# Shaping a nanobody against the sulfur carrier protein ThiS

The target is ThiS from Formicincola oecophyllae: MPQRAETAPEAGGGHFILNGERYALPLGKAPLSLAQVLEALSVEPYQVATAHNGQFIPQGARKARMVRAGDRVEVIAPMQGG

The starting binder is a nanobody, numbered sequentially along its chain: QVQLQESGGGLVQAGGSLRLSCAASGSIKRLGDMDWDRQAPGKQRELVATISRSGDTDYADSVKGRFTISRDNAKNTVYLQMNSLKPEDTAVYYCNALALTRSNSIADYWGQGTQVTVSS

Backbone model:
């Protein structure tokens, strides 16, 4: 089955911004949910408020909210604990 | 940037046990949730077991009571202890992990799979 490369922008893929820092989304990987992003960053989900592209996203909606290249995420946490 | 390598598969008689391991390597800052999936010939891949970074687990009904998932965060490794194996457990078993790299890259990664064959 022939296929078109969907190419892409680029190696290194895209980036999203979380609290002002850039995070890479490797080329060719499926988008991550906001819940997965918080998990990878070791964020306690019930101790934070989150916004995605200027919209508040409550904890229960984070699994359905996908983070893509160019997005902005804000996470407000009172303390960064391990 | 992150590679997952499964091991521990093989041929075993029904009623026997196997322990699968999946080691993650690369420039890893943190591993999040880790899963075992399996795919039997002609069937869709199914989730078998999952474990969170804090150790919370969940299992497919078909394996509850027989399989145990565990992890060693210091070794970036997840395990699947499979007891009381049945021919229906024959499949390729795949490991999946969410990873944050030291260059601030976040993605899900999959291993290449390890074959488990349970003979009657």

Every structure here is a computed model, and every binding outcome is a prediction drawn from those models, not a measurement.

## CDR1 and the far end of CDR3

Binder D33 sits near the like charge of target E39, while binder Y109 grazes target P26 and K29. Is D33Y with Y109S predicted to improve on the starting design? No, it is a large step backward, with no reliable binding arrangement. Neither swap can be blamed alone, and the start remains the parent sequence, on which the next variant is built.

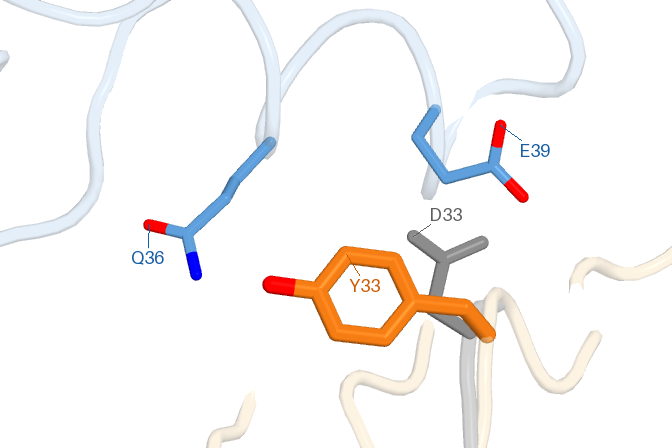
D33Y is laid onto the earlier pose near target Q36 and E39, with the old side chain gray, the new one orange and target residues blue. In every panel, a dashed line is a polar contact in that particular model; the text follows the consensus of the predictions, so the two can differ.

Binder R30 rests against target S42 and hydrogen-bonds to it. Would one expect R30N to bind less well than the parent sequence? No, better binding is expected. N30 still bonds to target S42 and adds a hydrogen bond to the backbone of target A40, so a short amide seems to suit this helical stretch. The variant becomes the parent sequence.

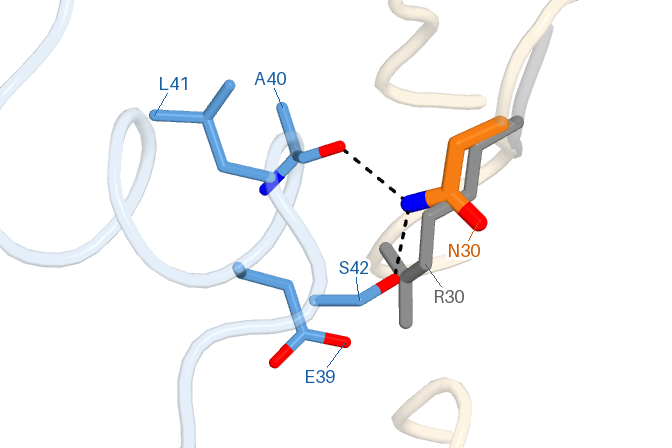
R30N is shown with target E39, A40, L41 and S42.

Binder A107 nestles against target P26 and K29. How does A107R alter recognition of the target? Predicted recognition worsens. R107 only brushes target P26, and despite new polar contacts elsewhere, binder L98 loses target A40 and binder I106 loses target Y23. A long, positive side chain probably fits poorly beside this lysine-bearing loop.

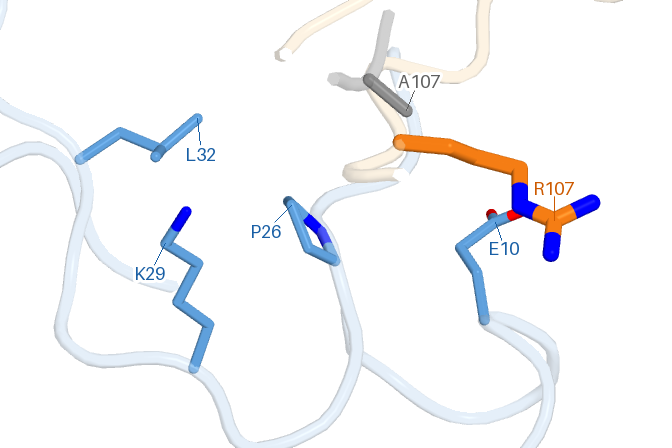
A107R is shown with target P26, K29 and L32.

## CDR3 along the target's strand

Binder S105 lightly touches target A24 and P26, and binder Y109 skims target K29. Could S105K with Y109R boost predicted affinity? No, predicted binding falls sharply, and the model finds no convincing placement. Added positive charge near target K29 may be unwelcome, but the swaps cannot be separated.

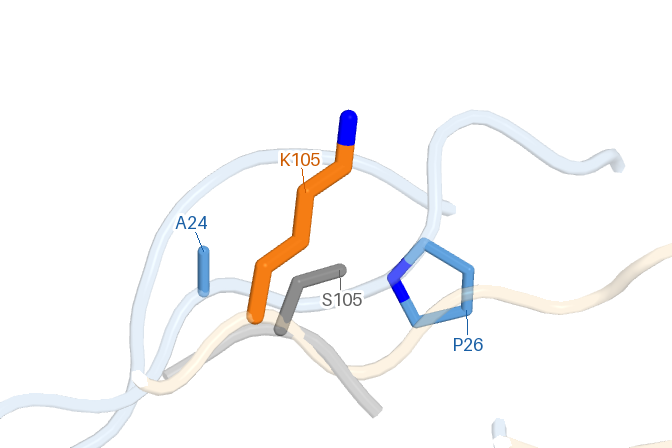
S105K is shown with target A24 and P26.

Binder N104 and I106 both contact target Y23 and form backbone-to-backbone hydrogen bonds with target A24; I106 also meets target F16, L32 and A40. Is N104G with I106L a predicted improvement? No, it is a large setback, leaving no dependable complex. Both swaps alter the segment paired with the target's strand, so either could be responsible.

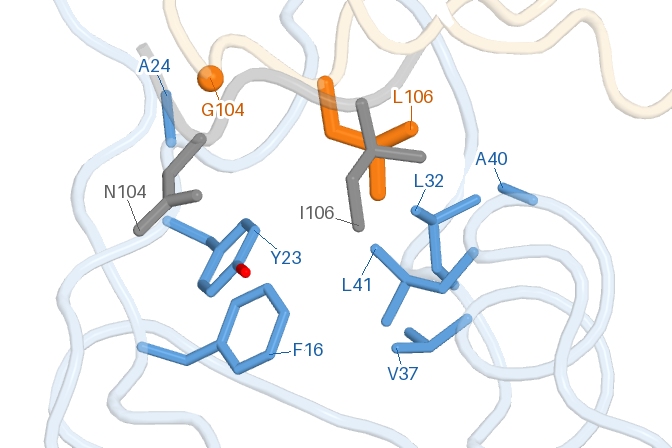
I106L and N104G are shown with target F16, Y23, A24, L32 and A40.

Binder D33 lies against the similarly charged target E39, and binder N104 against target Y23. Is D33F with N104G predicted to bind less well than the parent sequence? Yes, much weaker binding is predicted, again without a trustworthy pose. Suspicion falls on the recurring glycine, although this pair does not isolate it.

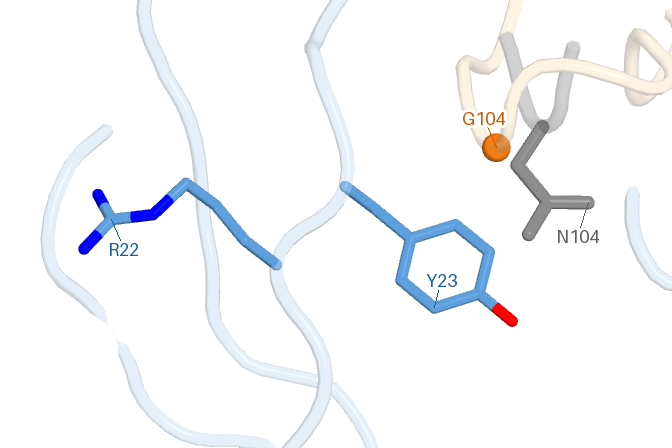
N104G is shown with target R22 and Y23.

How does N104G alone alter recognition, given that binder N104 leans on target Y23 and pairs with the backbone of target A24? Predicted recognition worsens greatly, and no credible pose emerges. This swap is enough to account for the two preceding setbacks. Glycine removes the side chain that meets target Y23 and probably makes the loop too flexible to hold its pairing.

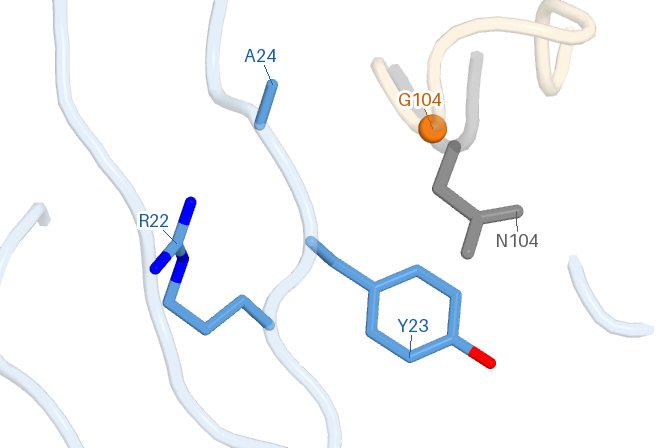
N104G is laid onto the earlier pose beside target R22, Y23 and A24.

Binder S105 has only glancing contact with target A24 and P26, as binder Y109 has with target K29. Could S105T with Y109D strengthen modelled binding? No, it is predicted to weaken it. T105 settles against target A24, but D109 makes no lasting contact, binder I106 loses target Y23, and binder A107 loses target P26. These losses may outweigh the local gain.

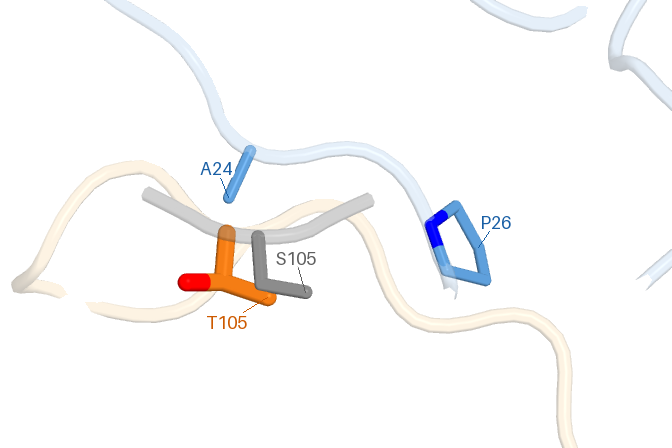
S105T is shown with target A24 and P26.

## The target's helix and the loops around it

Binder R53 hydrogen-bonds through its backbone to target E39, while binder N104 contacts target Y23 and A24. Is R53Y with N104L predicted to improve on the parent sequence? Yes, and both swaps are carried forward. Y53 keeps the backbone bond, lies across target E39, S42, V43 and E44, and hydrogen-bonds to E44 and the backbones of S42 and E44. L104 preserves the old contacts, and binder L100 gains target A40. Tyrosine's broad contact is a plausible cause, though leucine may contribute.

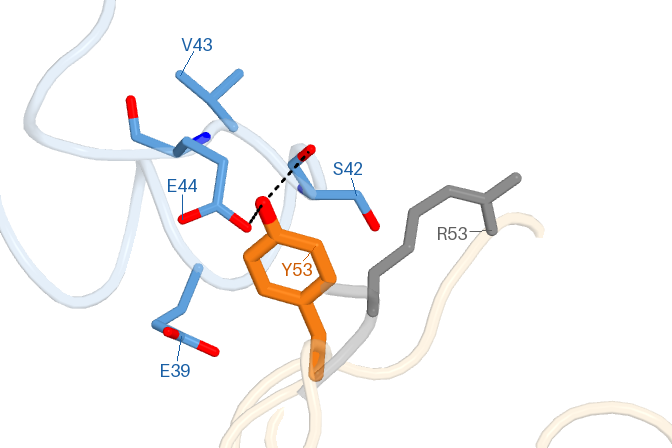
R53Y is shown with target E39, S42, V43 and E44.

Binder D33 presses against the like charge of target E39 and bonds to it through the backbone, while binder Y53 spans target E39, S42, V43 and E44. Would one expect D33H with Y53H to bind less well? No, better binding is expected, and this becomes the parent sequence. Both histidines keep their backbone bonds to target E39. H53 also hydrogen-bonds to target E39 and E44 and rests against E39 and S42.

Elsewhere, binder L100 loses target A40, but target R4 gains salt bridges with binder D35 and D37 and contact with binder W110. Relief of charge repulsion and a good polar match to the glutamates may both help.

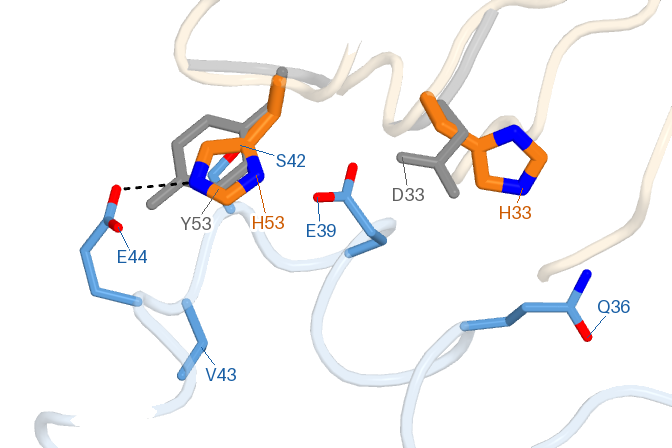
Y53H and D33H are shown with target Q36, E39, S42 and E44.

## The hydrophobic patch and its borders

Binder Y59 grazes target M1 and P2, while binder I106 sits among target Y23, L32 and A40. How does Y59A with I106L alter recognition? It worsens in the prediction. A59 just reaches target P2. L106 keeps the backbone pairing with target A24 and contacts target F16, L32, V37 and A40, but leaves Y23. That shift may matter, though this pair cannot establish it.

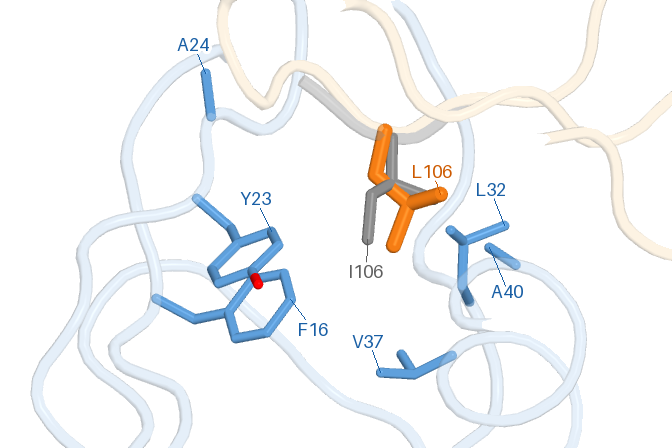
I106L is shown with target F16, Y23, L32, V37 and A40.

Binder N30 hydrogen-bonds to target S42 and the A40 backbone, and binder A107 adjoins target P26 and K29. Could N30T with A107Y boost computed affinity? No, predicted binding declines. T30 keeps the bond to target A40 but merely touches S42, while Y107 meets target L25 and P26 and leaves K29. Binder D37 and W110 also lose their contacts with target R4. The missing hydrogen bond, the bulky ring or both could be responsible.

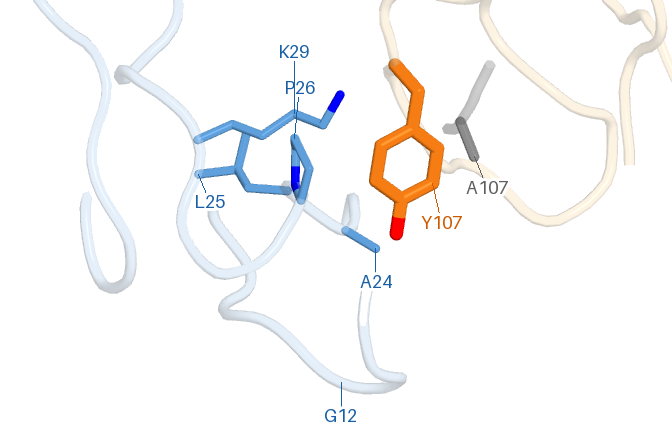
A107Y is shown with target L25, P26 and K29.

Binder L100 leans on target Y23. Is L100F predicted to be an improvement? No, it is a large step backward, and the binder has no reliable placement. Both side chains are hydrophobic, so the likely problem is the ring's size and rigid shape.

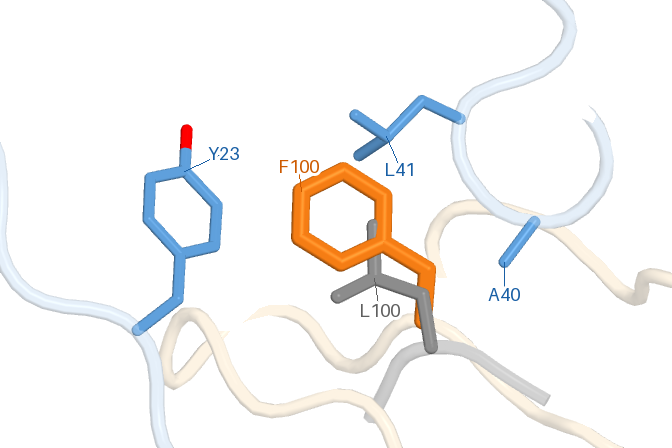
L100F is shown with target Y23, A40 and L41.

Binder H33 bonds through its backbone to target E39, and binder Y59 skims target M1 and P2. Is H33F with Y59N expected to bind less well? No, comparable binding is predicted, and the parent sequence stays. F33 keeps the bond and rests against target Q36 and E39, binder L100 regains target A40, and N59 has no persistent contact. Position 33 apparently tolerates a nonpolar ring here, though gains and losses may cancel.

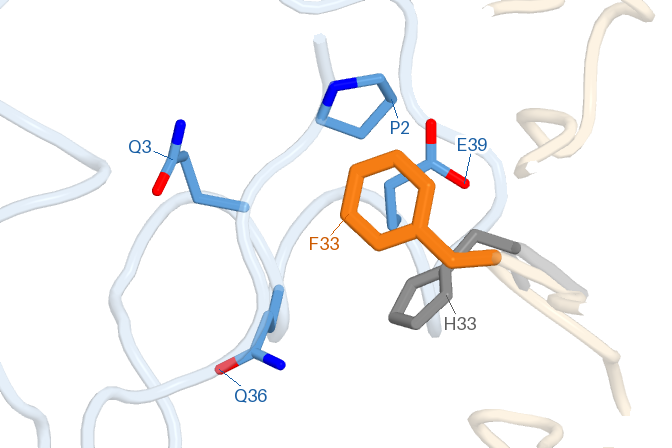
H33F is shown with target P2, Q3, Q36 and E39.

Binder I106 fits against target Y23, L32 and A40. How does I106L alone alter recognition? Predicted recognition worsens. Leucine again trades target Y23 for F16 and V37 while keeping the backbone pairing, so the earlier decline needs no help from Y59A. Isoleucine's branching close to the backbone probably suits this strand-side position better.

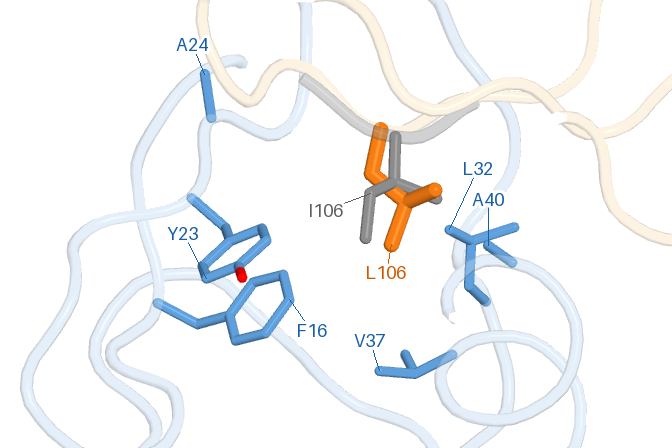
I106L is shown with target F16, Y23, A24 and V37.

Binder S54 brushes target E44, and binder S105 now sits against target A24 and P26. Could S54Q with S105N strengthen modelled binding? No, predicted binding drops steeply. Q54 lies against target E44, N105 keeps target A24 but loses P26, and binder H33 gains a hydrogen bond to target E39. These modest changes do not explain so large a drop.

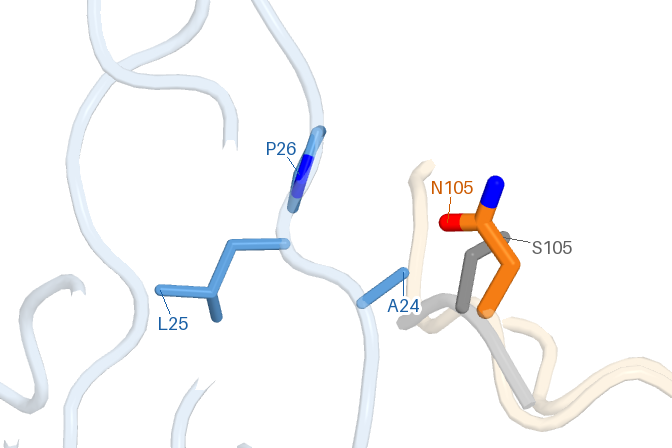
S105N is shown with target A24, L25 and P26.

Binder I106 pairs with the backbone of target A24 and contacts target Y23, L32 and A40. Is I106Q predicted to improve on the parent sequence? No, it is a major step backward. Q106 only grazes target A24, and the binder shifts. Binder D35 and D37 form salt bridges with target K29, while the bonds from binder N30, H33 and D35 to target A40, E39 and R4, respectively, disappear. A polar amide probably cannot anchor the loop in this hydrophobic patch.

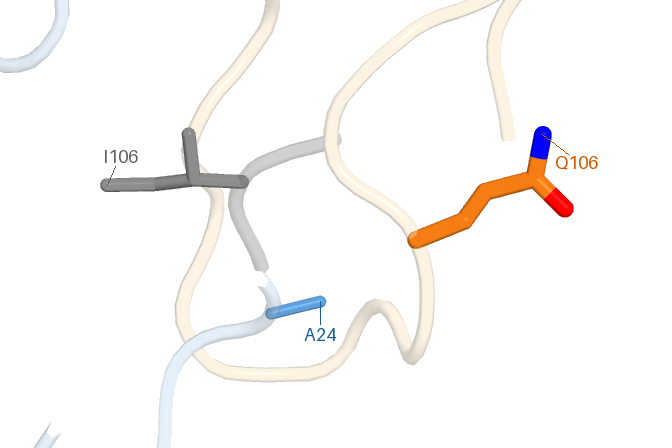
I106Q is shown near target A24, with the old binder laid onto the new pose.

Binder H53 hydrogen-bonds to target E39 and E44 and touches S42, while binder L98 lies against target Q36, E39 and A40. Would one expect H53S with L98M to bind less well? Yes, far weaker binding is predicted. S53 retains only the backbone bond to target E39, and M98 exchanges target E39 for L32. Serine is probably too short to bridge the glutamates, though methionine may share the blame.

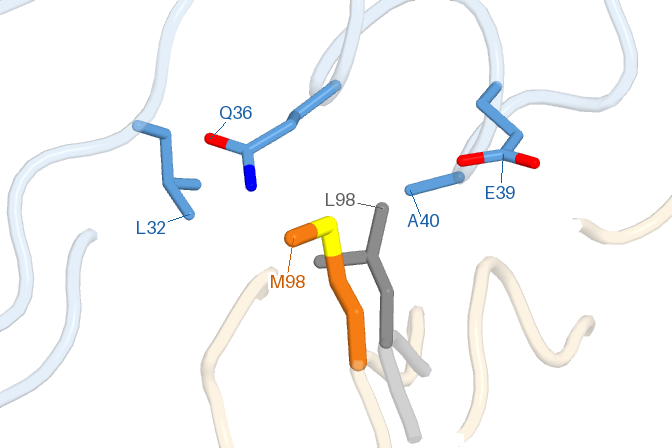
L98M is shown with target L32, Q36, E39 and A40.

## The whole interface

The best design carries R30N, D33H, R53H (by way of tyrosine) and N104L. Its interface is modelled with confidence, and it is predicted to bind far better than the start.

Its sequence is: QVQLQESGGGLVQAGGSLRLSCAASGSIKNLGHMDWDRQAPGKQRELVATISHSGDTDYADSVKGRFTISRDNAKNTVYLQMNSLKPEDTAVYYCNALALTRSLSIADYWGQGTQVTVSS

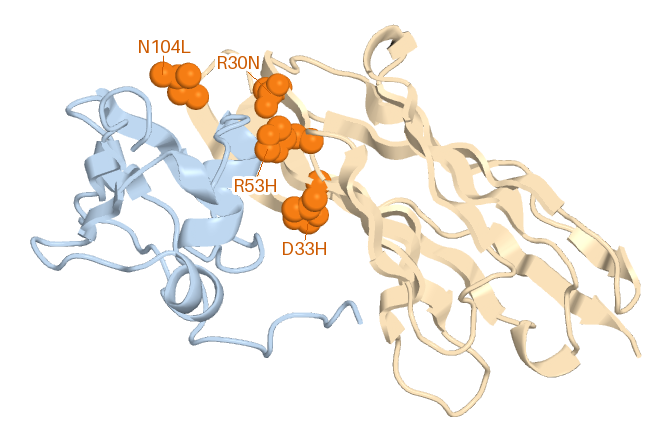
The final complex shows the target in pale blue and the binder in pale orange, with side chains that differ from the start as orange spheres.

The predictions favor a CDR3 that pairs its backbone with target A24 and covers the hydrophobic surface around target Y23, L32 and A40. On the binder, this means isoleucine at 106, leucine at 100, a small alanine at 107, and a side chain at 104, such as leucine or asparagine, that reaches target Y23. Keeping binder L98, S105 and Y109 also looks prudent, although that evidence comes only from paired swaps.

Along the target's acidic helix, the predictions favor neutral hydrogen-bonding partners: asparagine at binder position 30 and histidine or tyrosine at 53. At binder position 33, histidine or phenylalanine appears preferable to aspartate, though the evidence at both 33 and 53 rests on paired swaps. Binder D35, D37 and W110 complete the modelled interface around target R4.

The binder swaps most clearly disfavored are glycine at 104, phenylalanine at 100, glutamine at 106 and, less severely, arginine at 107. Even leucine at 106 lowers predicted binding, which suggests that this target asks for a particular side-chain shape as well as hydrophobicity.